# Side-chain changes in a minibinder against DNA polymerase subunit beta

The target is DNA polymerase subunit beta from Cyanophyceae.

Target sequence: MNLELLKEKREEIINIASKHGAYNVRVFGSVARGEADEKSDIDFLIDYDINEITPWFPVRLIRELENLLGKKVDVVTVNGLKQRIKERVLQEAINL

Starting binder: SFADMLQELIDFLEYGIGTEEAKLHLKRMAKELRRLAKRSKHRKILLKIAKAIEKMIDNDEVIEKGIKKIIKLVEKKRKKVKEENQ

Predicted complex (target, then binder):
Amino acid sequence: MNLELLKEKREEIINIASKHGAYNVRVFGSVARGEADEKSDIDFLIDYDINEITPWFPVRLIRELENLLGKKVDVVTVNGLKQRIKERVLQEAINL
Amino acid sequence: SFADMLQELIDFLEYGIGTEEAKLHLKRMAKELRRLAKRSKHRKILLKIAKAIEKMIDNDEVIEKGIKKIIKLVEKKRKKVKEENQ
């Protein structure tokens, strides 16, 4: 999955994220760096509203994105990032 | 199914390993499990898991090892539930 193919599904991805209380959907990792191949996972960086999420957040969001994209998906929040990698992830992240 | 829900819980716990927000989300999940237990025939299983999460949080053991112990508990209960439904 590359960034261009992912952007073709932008509206669907954002709608799924919004349903689960997530917004400001960005991509990082190998897809954002242009290094992804067919086996690469898709790494999303998101913000969320604590008043809009269920206790199951983000597992059900991840499952819906995996069903849509046919690829393994990870969803990370800014505050969930390990401090060592936070600056790098924020710098490389690309807005959908 | 209840077994599918326990798999979702395993996935949730695995996600919590390595996130800085794990404690916040674990507290919310323990409360949800207690809420579900009020009207579930699986009340004892749900309460046992909720209490294990709460004890881990109270002991400041929200770390990879502590979370993995709870994952093993949930896996054991999931296997028993699947066997009983066959």

All structures and binding effects described here are computed estimates that await experimental confirmation.

## The two contact helices and their connecting loop

The first variant carries R28->Y in binder helix 2, where arginine lies against target I50 and hydrogen-bonds to the backbone of I53. With this change, predicted binding comes out weaker than for the starting design, which remains the incumbent. Tyrosine touches target P55 instead, probably because its rigid ring cannot follow arginine's path to the backbone.

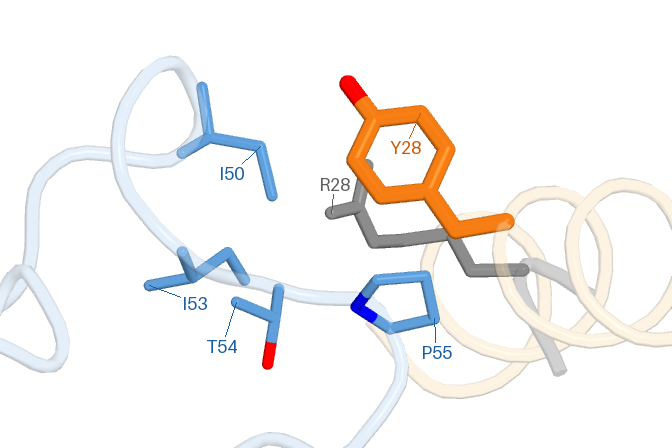
R28->Y near target I50, I53 and P55, with the old side chain gray, the new one orange and target residues blue. Dashes in these pictures mark polar contacts in a single prediction; a bond that most other predictions lack is treated as absent in the text.

The next variant combines L9->M, F12->A and V81->A. In helix 1, L9 touches target W56 and F12 touches target V59, while binder V81 makes no lasting contact. The modelled complex is likely far looser than with the incumbent. Both new helix 1 residues meet target W56, but binder M5 loses that contact. Lost bulk at position 12 may contribute.

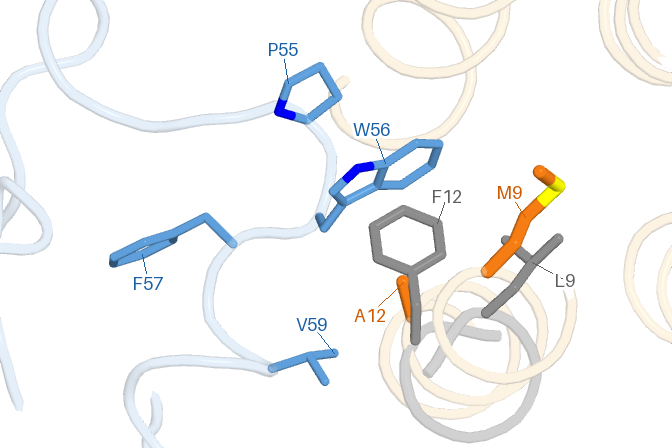
F12->A and L9->M beside target P55, W56, F57 and V59.

G18->E alters a binder loop residue that only grazes target G80 and K82. The computed verdict is reduced binding. Glutamate engages them no better, and binder E20 loses its backbone hydrogen bond to target G80. The loop may need glycine's flexibility.

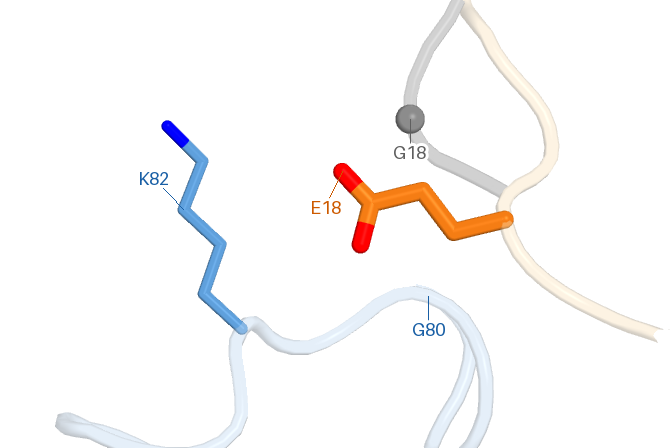
G18->E near target G80 and K82, with the old binder laid onto the new pose.

E8->S, F12->G and E20->D come together. Binder E8 rests on target W56 and forms salt bridges with R60 and R63, while F12 meets target V59 and E20 meets target G80 and K82. The combination is predicted to disfavor binding strongly. No reliable bound arrangement emerges, so the contacts offer no explanation.

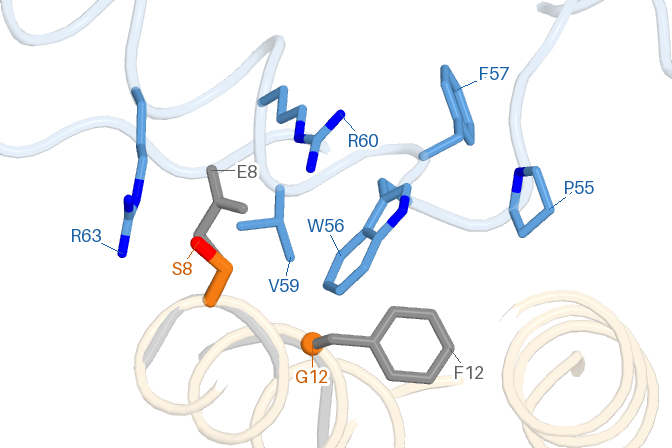
E8->S and F12->G near target W56, V59, R60 and R63, with the variant laid onto the earlier design's pose.

## Helix 1 against the target's hydrophobic surface

Binder Y15 lies against target P58 and I62 and hydrogen-bonds to the backbone of V75. If we introduce Y15->Q, we see looser predicted binding. Glutamine only brushes these residues, which suggests that this patch needs a larger nonpolar surface.

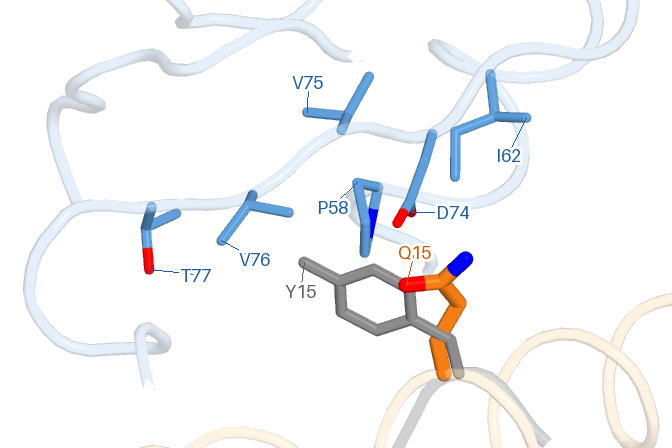
Y15->Q beside target P58, I62, D74 and V75.

F12->N puts a small amide in place of the ring that touches target V59. Upon this change, the complex is predicted to form much less readily. Asparagine contacts target W56 and V59 and hydrogen-bonds to the backbone of P55, but binder L9 loses its contact with target W56. The new bond may not repay the cost of burying a polar group.

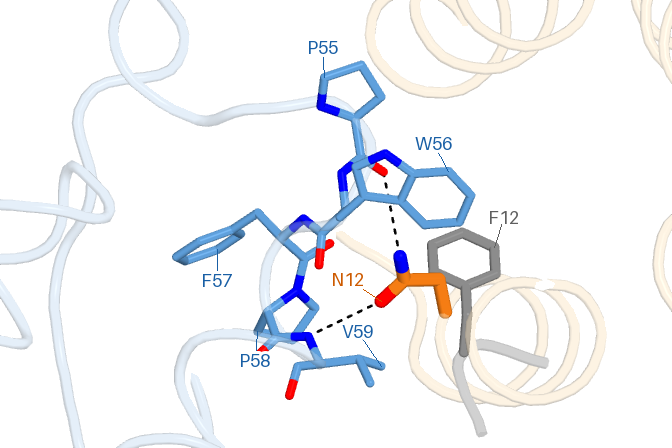
F12->N among target P55, W56 and V59.

F12->A alone trims the same ring, next to target V59, to a methyl group. Computed binding comes out far weaker than for the incumbent. Binder A12 and L33 now touch target W56, while E8 loses that contact and Y15 loses target I62. With these neighbors, removing the ring apparently unsettles helix 1, which could also account for the earlier triple variant containing it.

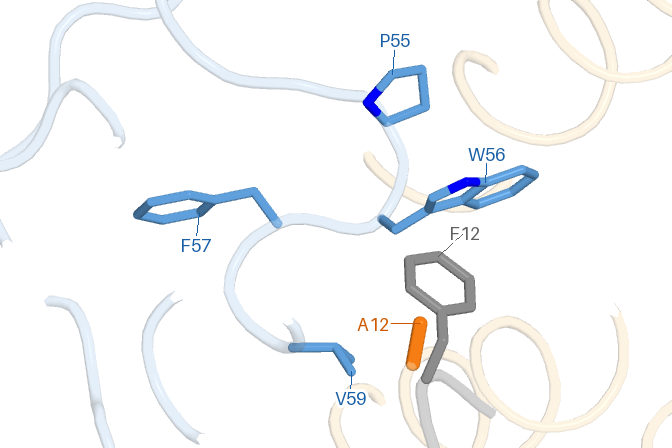
F12->A beside target P55, W56, F57 and V59.

## The charged edge and the loop

The next variant carries E8->Q, E20->L and E32->V. These glutamates respectively pair with target R60 and R63, lie along target G80 and K82, and touch target P55. The predicted complex is likely far looser than with the incumbent. The binder cannot be placed with confidence. Removing acidic groups near basic target residues is a plausible cause, though no change is isolated.

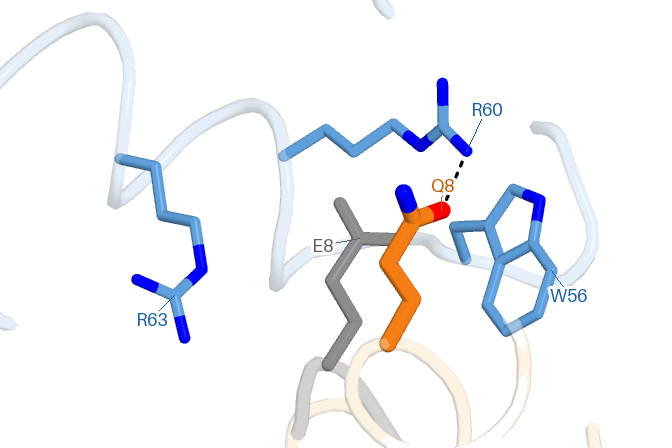
E8->Q near target W56, R60 and R63.

E8->Y, Y15->L and H25->F replace, in turn, the partner of target R60 and R63, the ring bonded to target V75, and a histidine resting on target Y48. The predicted verdict is reduced binding. Y8 hydrogen-bonds to target R63, L15 keeps target P58 and I62, and F25 meets target Y48 and I53. These contacts seem not to compensate for the lost salt bridges and backbone hydrogen bonds.

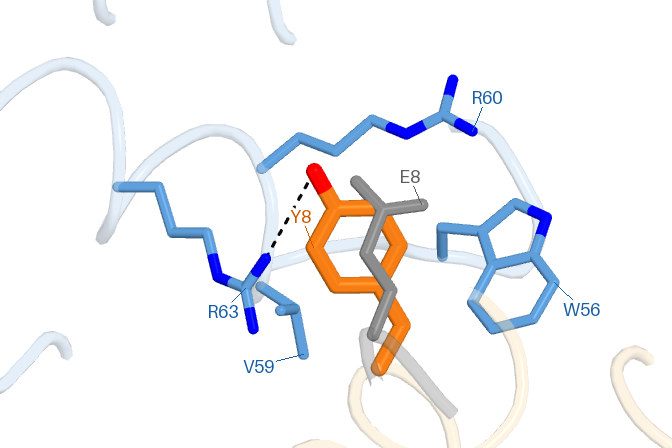
E8->Y beside target W56, V59, R60 and R63.

T19->V exchanges a hydroxyl for a methyl at a loop residue that skims target G80. In the model, this strongly disfavors binding. Valine makes no steady target contact, and binder E20 and E21 both lose their hold on target G80. A polar residue here may help maintain the loop's shape.

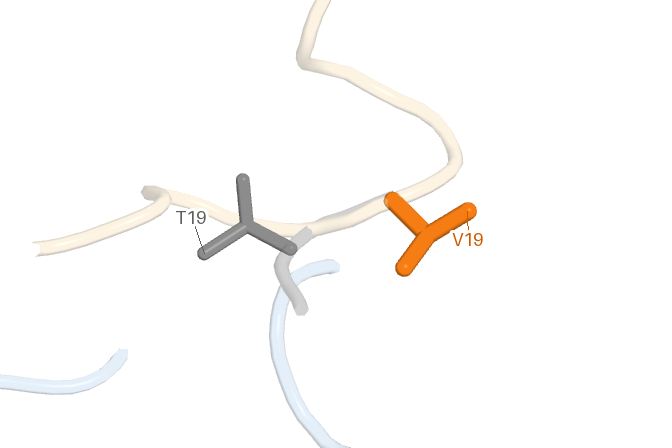
T19->V, with the old binder laid onto the new pose and no target residue close enough to draw.

## Around target W56 and P58

L9->W enlarges a binder residue that already touches target W56. If we introduce it, the prediction is looser binding. Tryptophan keeps the contact and binder F12 and E32 join it, but M5 loses target W56 and M29 loses target P55. The larger ring probably crowds its neighbors.

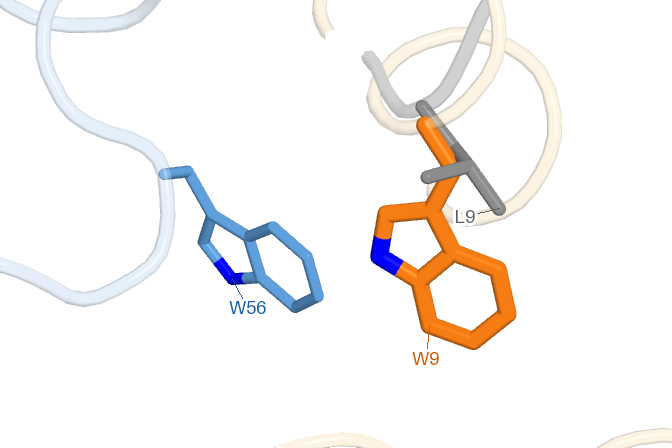
L9->W against target W56.

Y15->W, M29->Y and D58->E are tested together. Binder Y15 contacts target P58, I62 and V75, M29 covers target P55 and W56, and binder D58 has no stable target contact. The complex is expected to form much less readily. W15 retains target P58 and V75, and Y29 hydrogen-bonds to the backbone of target W56 and F57, but binder E20 releases target G80. The added bulk may shift the binder, though this variant cannot show which change is responsible.

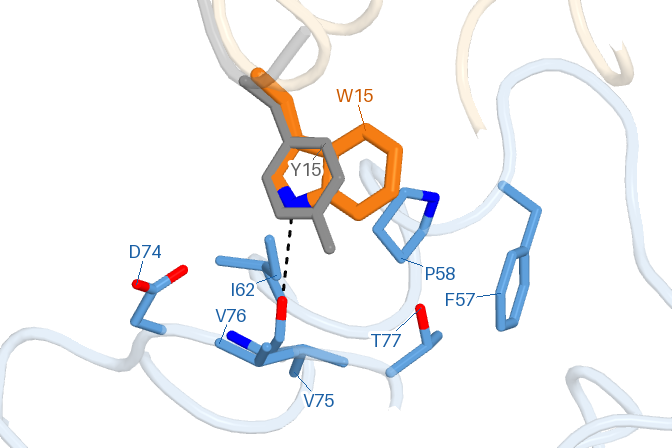
Y15->W near target F57, P58, I62 and V75.

E8->P, M29->R and E32->K replace the partner of target R60 and R63 and the helix 2 residues resting on target P55. With these changes, predicted binding comes out far weaker than for the incumbent. There is no trustworthy pose to interpret. Proline may distort helix 1, and positive charges may suit this hydrophobic, arginine-bordered surface poorly.

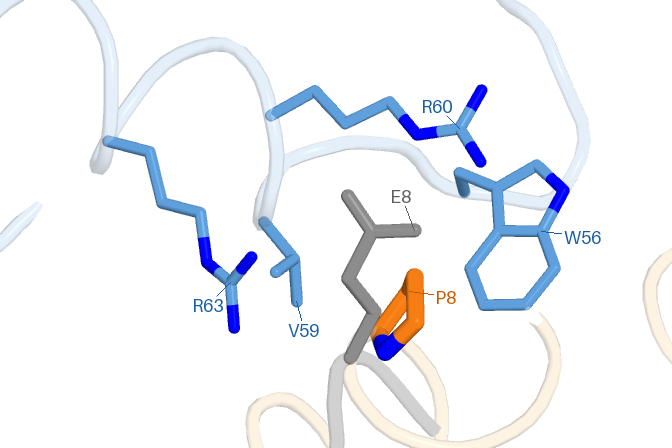
E8->P near target W56, R60 and R63, with the variant laid onto the earlier design's pose.

M5->Q, E8->Y and D11->N all fall in helix 1, where M5 touches target W56 and both acids form salt bridges with target R63. The modelled complex is likely much looser than with the incumbent. Its geometry is uncertain, but the loss of charge pairing with the target's arginines is a reasonable suspect.

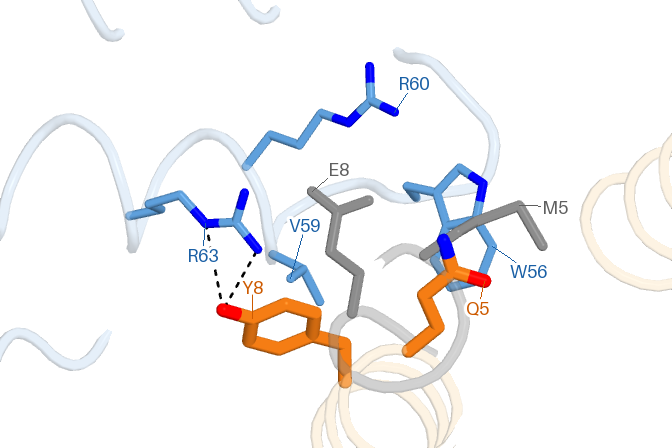
E8->Y and M5->Q near target W56, V59, R60 and R63.

Y15->W is now made alone, replacing the tyrosine that meets target P58, I62 and V75. The computed verdict is improved binding, and this variant becomes the incumbent. Tryptophan keeps the contact with target P58 and the hydrogen bond to V75, while binder H25 gains a hydrogen bond to target Y48 and a contact with F57. The indole probably suits the site by offering a broad ring along with a hydrogen-bond donor. In hindsight, M29->Y is the likelier liability in the earlier combination, although it was not separated from D58->E.

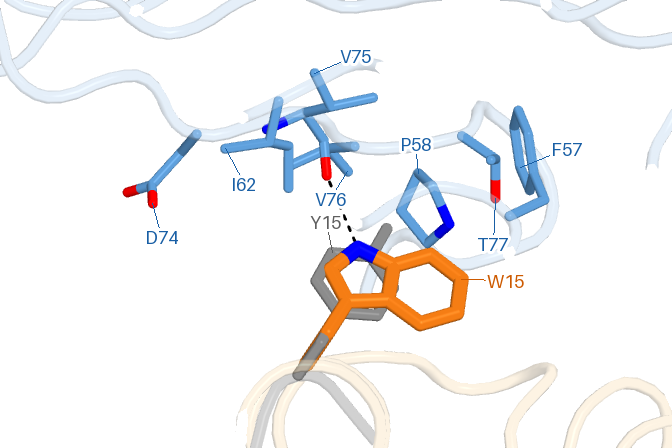
Y15->W beside target F57, P58, V75 and T77.

On this W15 background come F12->A, T19->N and E32->A. Binder F12 now only grazes target P55, F57 and V59, T19 skims target T77 and G80, and E32 touches target P55. Together the changes are predicted to favor binding, and all are carried into the new incumbent. A12 meets target W56, A32 keeps target P55, and N19 stays marginal. Binder E8 gains packing against target V59 and R60, and W15 against target F57, although E20 loses a salt bridge to target K82. Since F12->A was very costly in the starting design, its effect appears to depend on its neighbors, and no single change can take the credit.

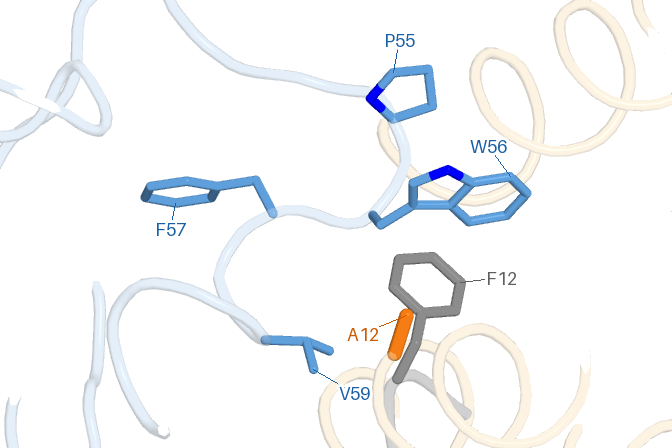
F12->A near target P55, W56, F57 and V59.

## Around target Y48

Binder L24, in helix 2, lightly brushes target Y48 and I50. If we introduce L24->M, predicted binding holds about steady, and the incumbent stays. Methionine settles against target I50, but binder H25 loses its hydrogen bond to target Y48 and E21 loses target G80. The gain and the losses may cancel.

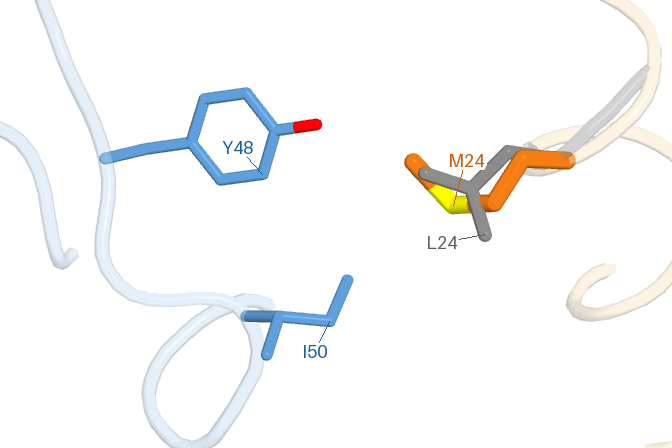
L24->M beside target Y48 and I50.

E21->D shortens a loop residue that hydrogen-bonds to target Y48 and T77 and lies against N79 and G80. Upon this change, the modelled complex forms far less readily. Aspartate keeps the other partners but loses target Y48, and the hydrogen bond from binder H25 to that tyrosine also disappears. Glutamate's extra methylene is probably needed to span both target hydroxyls.

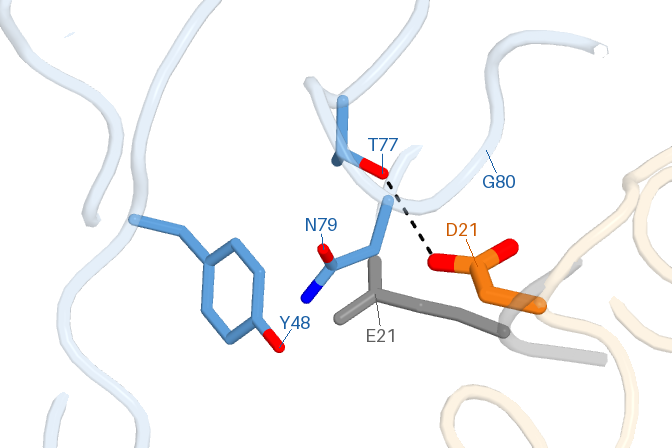
E21->D among target Y48, T77, N79 and G80.

## The interface as a whole

The best design carries Y15->W, F12->A, T19->N and E32->A. It is predicted to bind far better than the starting design, and its interface is modelled with confidence.

Final binder: SFADMLQELIDALEWGIGNEEAKLHLKRMAKALRRLAKRSKHRKILLKIAKAIEKMIDNDEVIEKGIKKIIKLVEKKRKKVKEENQ

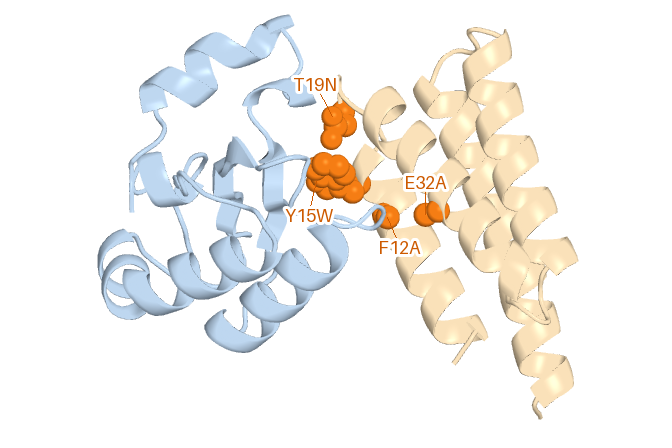
The final complex, with the target pale blue, the binder pale orange and side chains that differ from the start as orange spheres.

The predictions favor a nonpolar cradle for target P55 and W56, formed by binder L9, A12, M29, A32 and L33. Beside it, they favor tryptophan at position 15, covering target F57 and P58 and bonding to the backbone of V75. Acids at binder positions 8 and 11 pair with target R60 and R63, although they were only changed in combinations. Binder R28 reaches the backbone of target I53, and binder H25 engages target Y48. In the loop, the predictions favor glycine at 18, a small polar residue at 19, a backbone at 20 placed to bond with target G80, and glutamate at 21 to bridge target Y48 and T77.

They disfavor shortening binder E21, placing glutamine at 15 or valine at 19, and adding aromatic bulk at 9, 28 and possibly 29. Shrinking F12 alone in the starting design is also strongly disfavored, and alanine there is supported only in the company of W15, N19 and A32.